# Mutating an antibody Fv against a Streptomyces DUF7848 protein

A loop methionine, lying between the antibody's heavy and light chains, was the most distinctive residue of this site on the DUF7848 domain-containing protein from Streptomyces termitum.

Target: MRASGTWAYGVVLRRIQSDPGTAPAVGARCLDAMCGWVAAPGADADLVGDECLAHTELNPSHRRFAREYSDVALVTCLEPT

Starting Fv: VH: EVQLVQSGAEVKKPGASVKVSCKASGYTFTDYYMYWVRQAPGQGLEWIGEIFIGDGETNFNEKFKSRATLTVDTSTSTAYLELSSLRSEDTAVYYCARYQTSSYWGQGTLVTVSS VL: DIQMTQSPSSLSASVGDRVTITCKASQNINNSLAWFQQKPGKAPKGLIYSASKLASGVPSRFSGSGSGTDFTLTISSLQPEDFATYYCQQGYSDEKTFGQGTKVEIK

A model of the two together, with the target as the first chain:
Amino acid sequence: MRASGTWAYGVVLRRIQSDPGTAPAVGARCLDAMCGWVAAPGADADLVGDECLAHTELNPSHRRFAREYSDVALVTCLEPT
Amino acid sequence: EVQLVQSGAEVKKPGASVKVSCKASGYTFTDYYMYWVRQAPGQGLEWIGEIFIGDGETNFNEKFKSRATLTVDTSTSTAYLELSSLRSEDTAVYYCARYQTSSYWGQGTLVTVSS
Amino acid sequence: DIQMTQSPSSLSASVGDRVTITCKASQNINNSLAWFQQKPGKAPKGLIYSASKLASGVPSRFSGSGSGTDFTLTISSLQPEDFATYYCQQGYSDEKTFGQGTKVEIK
């Protein structure tokens, strides 16, 4: 068995994925002039996106946001049996 | 450190065009707006327009919309203001700026329009 | 477009005085307002963003207040280096209008 986009050395196959015991950190900030708006910290990109949309609703010219995403990743060994 | 360095002073005749450059350093150029502002001698600040560097979208003061052009060269991290059909009332110091929560301004470029 | 009207056009004050400058927008701009300081022969310097938030490196004697249409810049104890012209600018609309400026002279 071979993982897509990788080559296993010997008989040991590995994969990388989000560590299931952790949550991502998602953030956003407005890029418009004189604006210090920042989305509430959270793990849900859809909710952060909704906050950006609400900010533009109140400030129609504020349409660009710098977004950040970070998580903890875990490499595990795959067992063929 | 963030720096905005503008081109040198220009003397132009009425009807000519001028192109002012603004070289940016110390930050990710494409992630920000660039603003252009001018100040005629003894007068207040006048906003000319803005460009979002990453996609090239612009907005202008209606007064300048027909004569002003904002462009960028991302390979040199340089923004440009071109103003055409110059008149004597276009004599001013022209600034580029990036301001959000922190404020960074070029040193200004004096453009003099005289016969 | 949104007009920004500053008051007064100029003022004279002594070192140590409390100085207030006002800026009125022709329509609601929420908190999308900044204050700038400009000394003769220099580029402007940002003081306040989002109507009331102090920019990095700006002395705490500067403060901003207001929302909607009426905004105030306050210098709690005027210093000799505060001789300058002050501008407000709205960021609510695509056309980012400046006020006409307020010149502060030290007696």

All structures and effects were computed, not measured. Antibody residues carry H: (heavy) or L: (light) and are numbered sequentially along each chain. Unprefixed residues, including leucine L31 and histidine H62, are the target's. The site consisted mainly of the stretch L31–G36, which holds the methionine M34, and the stretch L58–R64. The starting Fv was the first working design.

## 1. H:F52L + L:Y49W + L:Q89E

H:F52 lay against L31 and R64, L:Y49 against M34 and G36, and L:Q89 against M34. Benchmarked against the working design, the mutant ranked far lower for predicted binding. It could not be placed reliably. A charge near M34 or the altered rings may have been responsible.

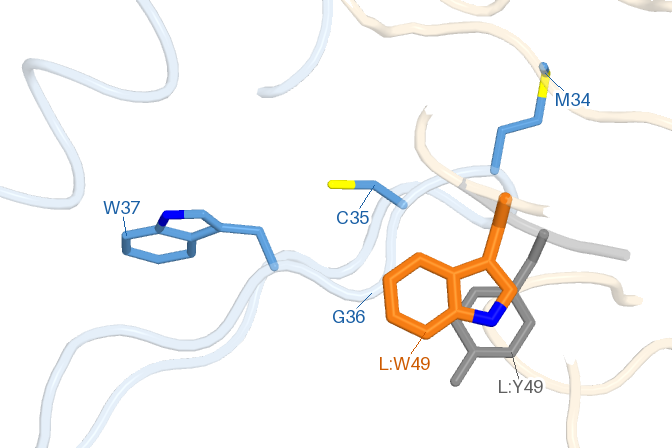
L:Y49W beside M34, C35, G36 and W37, with the old side chain gray, the new one orange and target residues blue. Here and below, any dashes link polar atoms that lie close in one sampled model; only those that persist from model to model count as bonds in the text.

## 2. H:Y32S + H:E57D + L:S93G

H:Y32 grazed R29, H:E57 formed salt bridges with R63 and R64, and the L:S93 backbone hydrogen-bonded to S61. The predicted result was a neutral change, and the working design stayed. H:S32 made no steady contact, while the shorter H:D57 reached only R64. L:G93 kept the S61 bond, which needs no side chain.

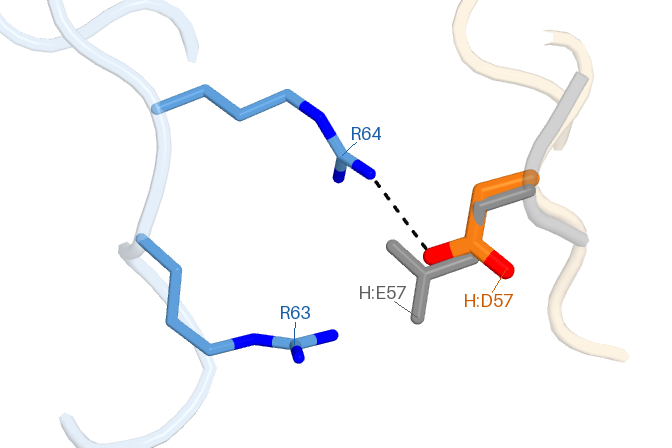
H:E57D with R63 and R64.

## 3. L:A34I + L:Q89I + L:Q90M

L:A34 and L:Q89 contacted M34, and L:Q90 just brushed it. Introducing these mutations sharply lowered predicted binding. No dependable complex emerged. Although hydrophobic side chains generally suit methionine, these may have crowded its space.

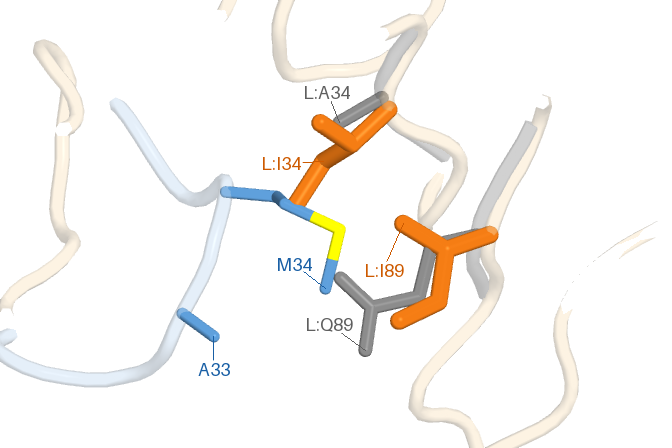
L:A34I + L:Q89I, overlaid on the earlier design's pose, with A33 and M34.

## 4. H:Y32F + H:Q100E + L:D94Y

H:Y32 and L:D94 only skimmed R29 and S61, respectively. H:Q100 touched L31 and hydrogen-bonded to R29 and the C30 and C35 backbone. Together, the mutations made the Fv bind better in the prediction, and this mutant became the working design.

H:F32 settled against L31, and L:Y94 against S61 and R63. H:E100 kept the L31 contact and bonded backbone to backbone with M34 and C35, while H:Y99 gained such a bond to M34. Broader ring contact and backbone pairing plausibly helped, but no mutation could be credited alone.

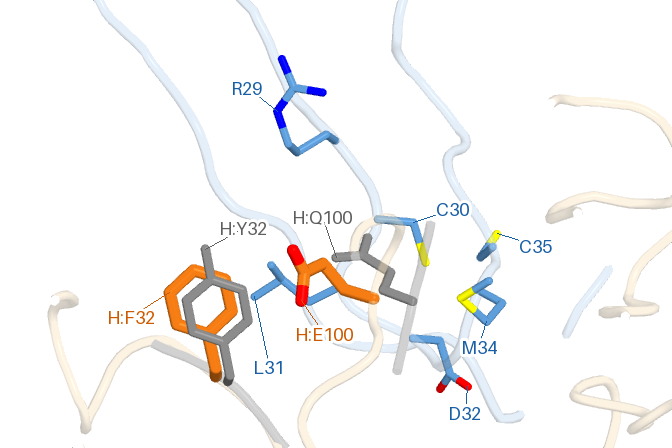
H:Q100E + H:Y32F with R29, C30, L31, D32, M34 and C35.

## 5. H:Y35W + H:F52I + L:Y92I

H:Y35 touched A33 and hydrogen-bonded to its backbone, and H:F52 contacted L31 and R64. L:Y92 rested on P60, with a backbone bond to S61. With these mutations, predicted affinity fell steeply. The binding position was uncertain, perhaps because branched isoleucines substitute poorly for flat rings or because tryptophan was too large.

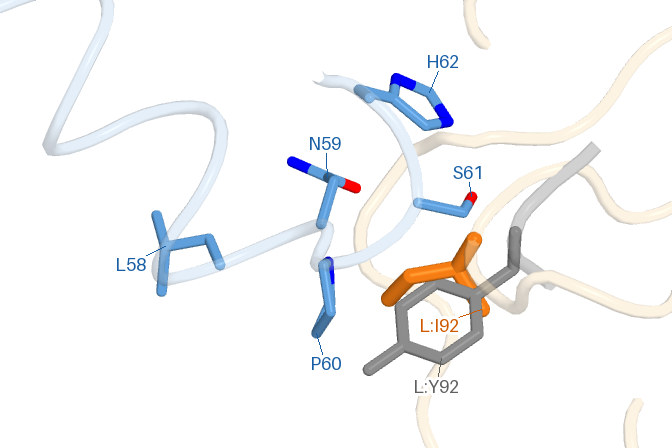
L:Y92I with L58, N59, P60, S61 and H62.

## 6. L:G91R

The L:G91 backbone hydrogen-bonded to H62. Compared with the working design, the mutant ranked far lower for predicted binding. The arginine formed a salt bridge with D32 and contacted A33, but H:F32 and H:F52 lost L31. Fitting a long side chain into a glycine's space probably shifted the target, at a cost the salt bridge did not repay.

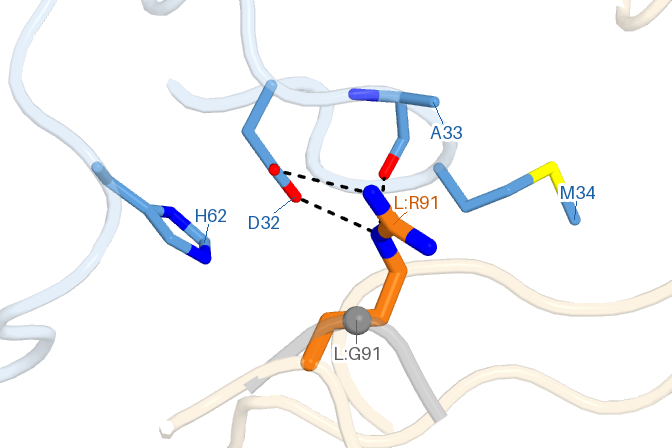
L:G91R with D32, A33, M34 and H62.

## 7. L:A34N

The methyl group of L:A34 sat against M34. The computed outcome was a major setback, with no trustworthy placement on the target. Asparagine is both larger and more polar, and either property could have disturbed the fit around methionine.

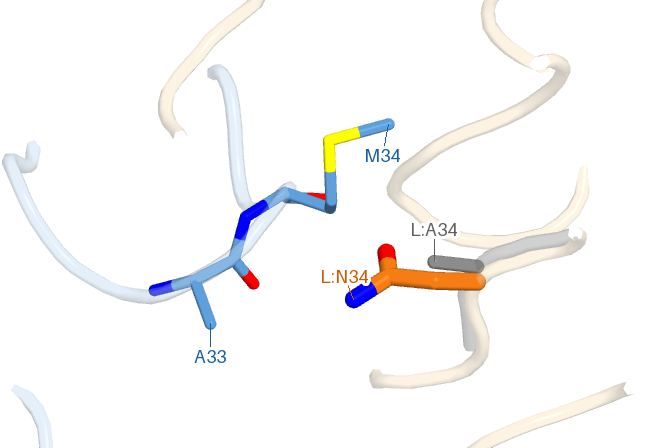
L:A34N, overlaid on the earlier design's pose, with A33 and M34.

## 8. H:F52S

The H:F52 ring spanned L31 and R64. Introducing serine greatly lowered predicted binding and left the complex poorly defined. Phenylalanine offers a broad face to leucine and arginine, which serine presumably could not replace. This loss may also have contributed in mutants 1 and 5.

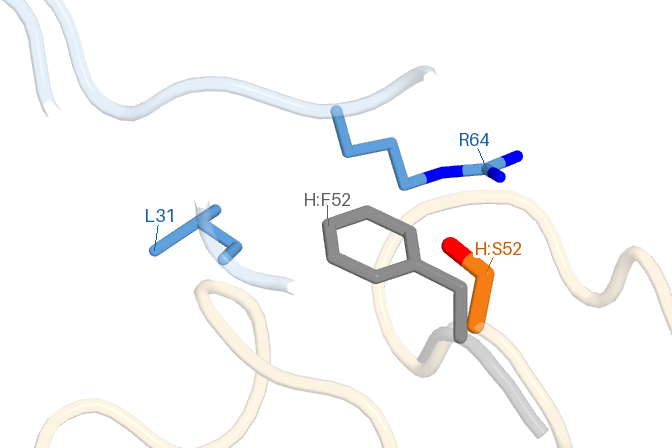
H:F52S with L31 and R64.

## 9. H:Y33E

H:Y33 lay against L31 and R64 and hydrogen-bonded to R64. The mutation made the Fv bind much worse in the prediction. The glutamate contacted A33 instead and sat near the similarly charged D32, while H:F32 and H:F52 lost L31. Ring loss and repulsion probably both mattered.

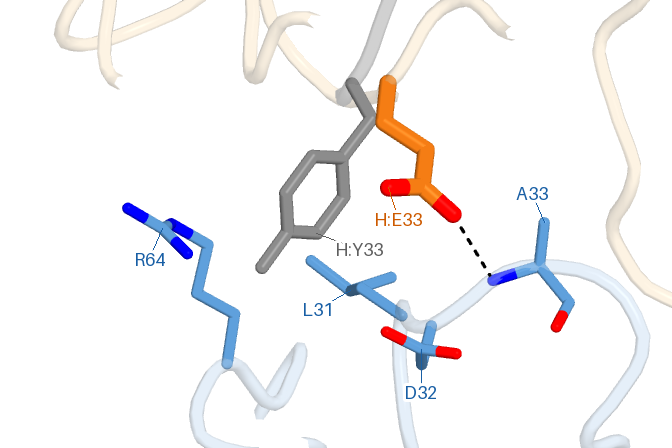
H:Y33E with L31, D32, A33 and R64.

## 10. L:A34L

L:A34 bordered M34. With leucine there, predicted affinity dropped heavily. L:L34 still touched M34, but H:F32 and H:E100 lost L31, and H:E100 lost its backbone bond to C35 while gaining a salt bridge with R29. As isoleucine and asparagine had also fared poorly here, size seemed the common problem.

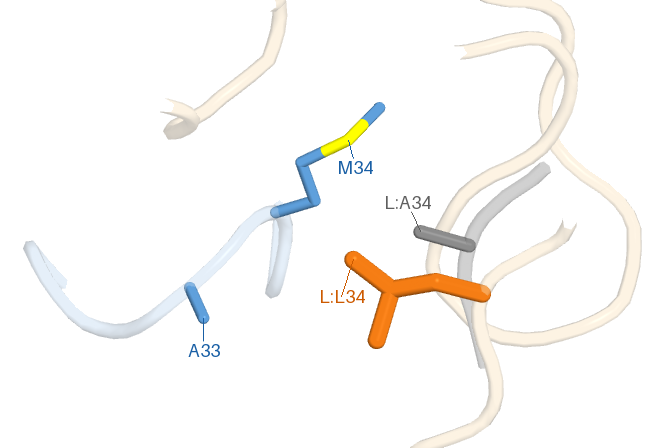
L:A34L with A33 and M34.

## 11. L:S50Y + L:Y92R + L:Y94P

L:S50 hydrogen-bonded to the M34 and C35 backbone. L:Y92 contacted P60 and bonded to S61, and L:Y94 covered S61 and R63. Against the working design, the mutant ranked far lower for predicted binding. No reliable arrangement was found. Crowding at L:S50 or removal of the rings along P60–R63 could explain this.

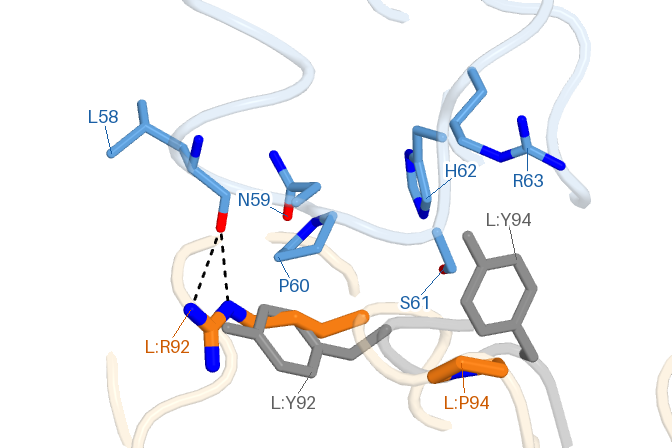
L:Y92R + L:Y94P with the L58–R63 stretch.

## 12. H:F52M + L:Y92N + L:S93T

H:F52 met L31 and R64, L:Y92 met P60, and the L:Y92 and L:S93 backbones bonded to S61. The prediction was a large setback, leaving the new contacts unresolved. Loss of aromatic surface was again plausible, although the individual effects were not separable.

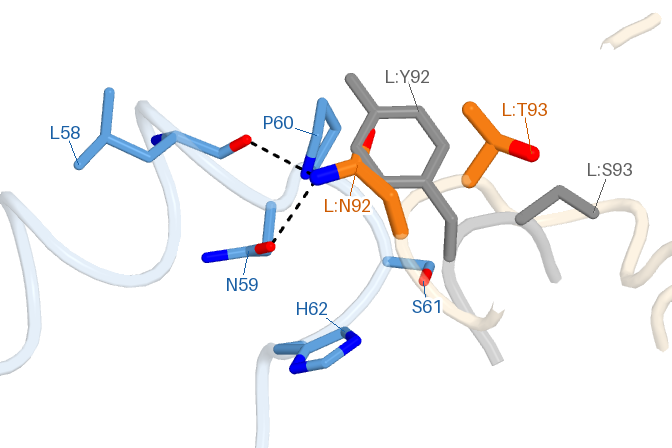
L:Y92N + L:S93T with L58, N59, P60, S61 and H62.

## 13. H:Y33M + H:D55S + L:K96R

H:Y33 contacted L31 and hydrogen-bonded to R64. H:D55 formed a salt bridge with R64, as L:K96 did with D32. Introducing these mutations strongly lowered predicted binding. The mutant had no well-defined position, possibly because R64 was deprived of both a ring and a countercharge.

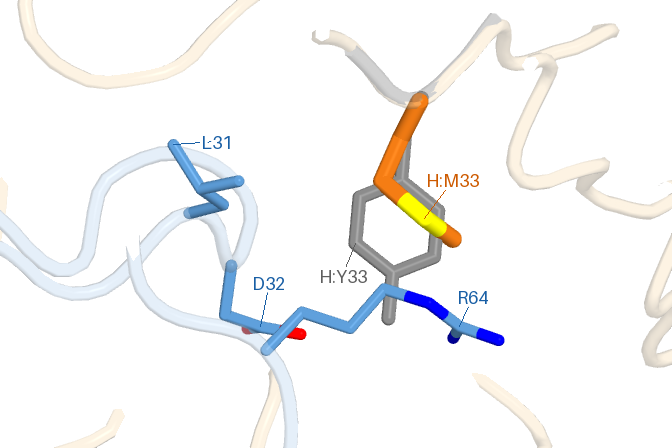
H:Y33M with L31, D32 and R64.

## 14. L:S32Q

In the working design, L:S32 made only marginal contact with N59 and H62. The mutation made the Fv bind better in the prediction and was carried into the working design.

Glutamine lay against C35, N59 and H62. L:N30 gained a hydrogen bond to N59 and L:Y92 also reached that residue, although H:F52 lost L31. The longer, uncharged side chain probably filled a partly polar gap between the site's two stretches.

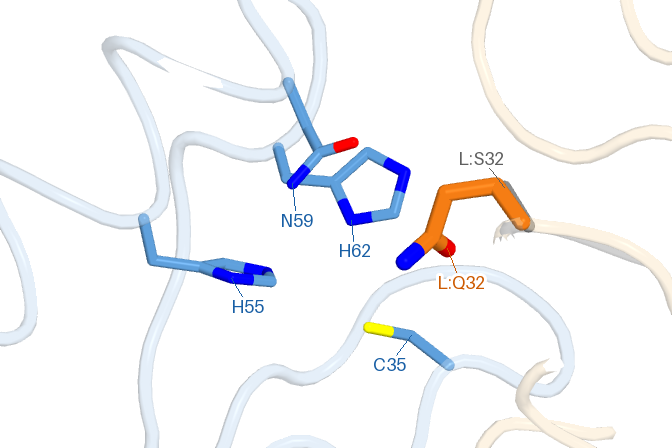
L:S32Q with C35, H55, N59 and H62.

## 15. H:Y99I + H:T101R + L:Y94A

H:Y99 contacted A33 and M34, with a backbone bond to M34. H:T101 grazed M34 and G36, and L:Y94 covered S61 and R63. With these mutations, predicted affinity fell sharply. H:I99 kept the nonpolar contacts but not the bond, H:R101 approached the positive R29, and L:A94 scarcely reached S61. Repulsion and lost contact may both have contributed.

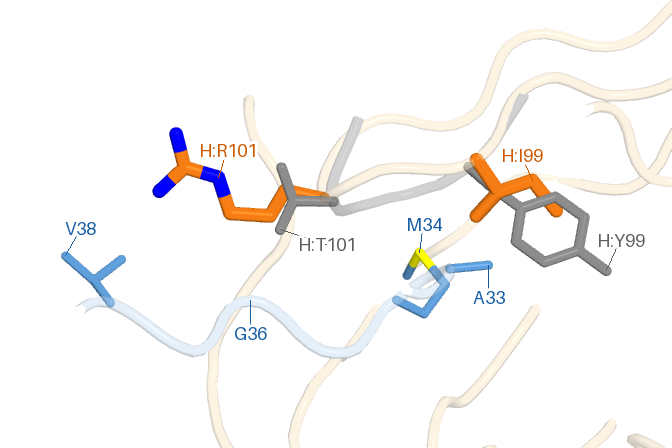
H:Y99I + H:T101R with A33, M34, G36 and V38.

## 16. H:E100R

H:E100 touched L31 and bonded backbone to backbone with M34 and C35. Benchmarked against the working design, the mutant ranked lower for predicted binding. Arginine kept the L31 and M34 contacts and hydrogen-bonded to the C30 and C35 backbone, but lay close to R29. Repulsion was a likely cost, since the glutamine and glutamate previously here carried no positive charge.

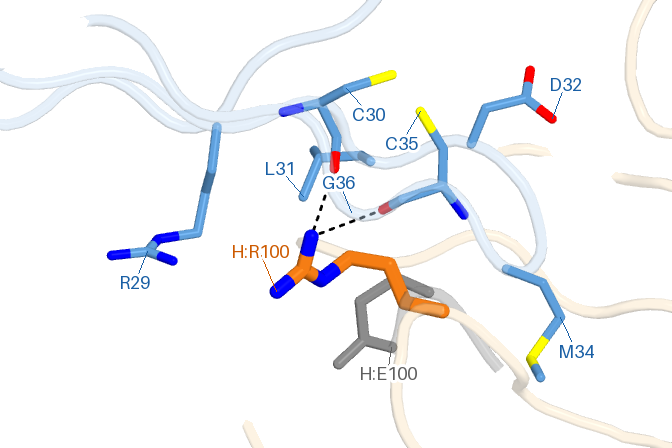
H:E100R with R29, C30, L31, M34 and C35.

## 17. H:Y35S + H:F52W + L:N30G

H:Y35 touched and hydrogen-bonded to A33, H:F52 rested on R64, and L:N30 bonded to N59 and the L58 backbone. The computed result was a severe setback. H:W52 contacted both L31 and R64, but H:S35 and L:G30 made no steady contact. Their lost hydrogen bonds may explain the decline, and tryptophan's own effect remained unknown.

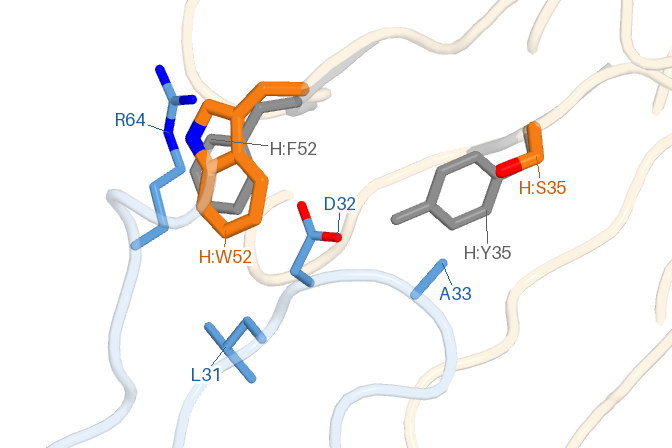
H:F52W + H:Y35S with L31, D32, A33 and R64.

## 18. H:Y35W

H:Y35 lay against A33 and hydrogen-bonded to its backbone. Introducing tryptophan greatly lowered predicted binding. It touched A33 without the bond, H:Y99 lost its backbone bond to M34, and H:F32 and H:E100 lost L31. Neither serine nor tryptophan reproduced the A33 bond, suggesting that tyrosine's reach and hydroxyl both mattered.

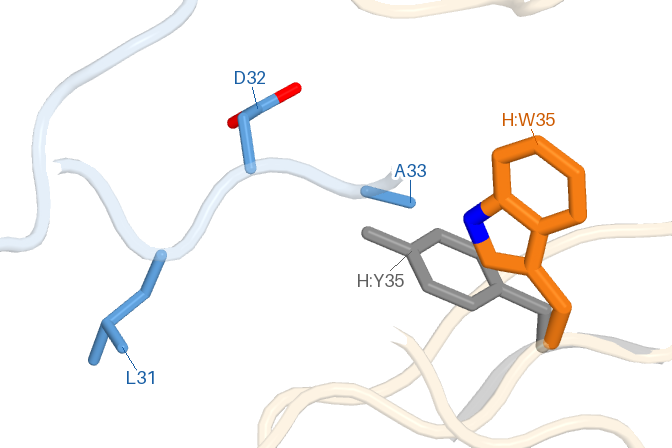
H:Y35W with L31, D32 and A33.

## Final design

Mutant 14, carrying H:Y32F + H:Q100E + L:S32Q + L:D94Y, was the best overall. It ranked above the starting Fv for predicted binding, with a moderately confident interface.

Final Fv: VH: EVQLVQSGAEVKKPGASVKVSCKASGYTFTDFYMYWVRQAPGQGLEWIGEIFIGDGETNFNEKFKSRATLTVDTSTSTAYLELSSLRSEDTAVYYCARYETSSYWGQGTLVTVSS VL: DIQMTQSPSSLSASVGDRVTITCKASQNINNQLAWFQQKPGKAPKGLIYSASKLASGVPSRFSGSGSGTDFTLTISSLQPEDFATYYCQQGYSYEKTFGQGTKVEIK

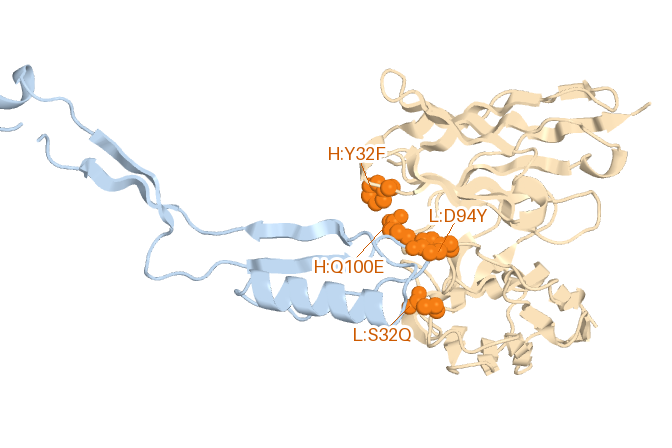
The whole final complex, with the target pale blue, the Fv pale orange and side chains differing from the start as orange spheres.

## What the predictions favored

Around M34, the predictions favored a small L:A34 among the rings of H:Y99, L:F36 and L:Y49. They also favored hydrogen bonds to the A33–C35 backbone from H:Y35, H:Y99, H:E100 and L:S50. L31 and R64 were best served by aromatics, notably H:Y33 and H:F52. The acids H:D55 and H:E57 complemented the R63–R64 patch, and L:K96 paired with D32.

Along L58–R63, the preferred design used the amides L:N30 and L:Q32, backbone bonds from L:G91 through L:S93, and rings at L:Y92 and L:Y94. Support for L:Q32 came from a single mutation, whereas H:F32, H:E100 and L:Y94 were introduced only together.

The predictions disfavored added bulk at L:A34, L:G91 or H:Y35, loss of the rings beside R64, an acid at H:Y33 near D32, and positive charge near R29. Room to grow appeared where short side chains only just reached the target, while the closely fitted core was best left intact.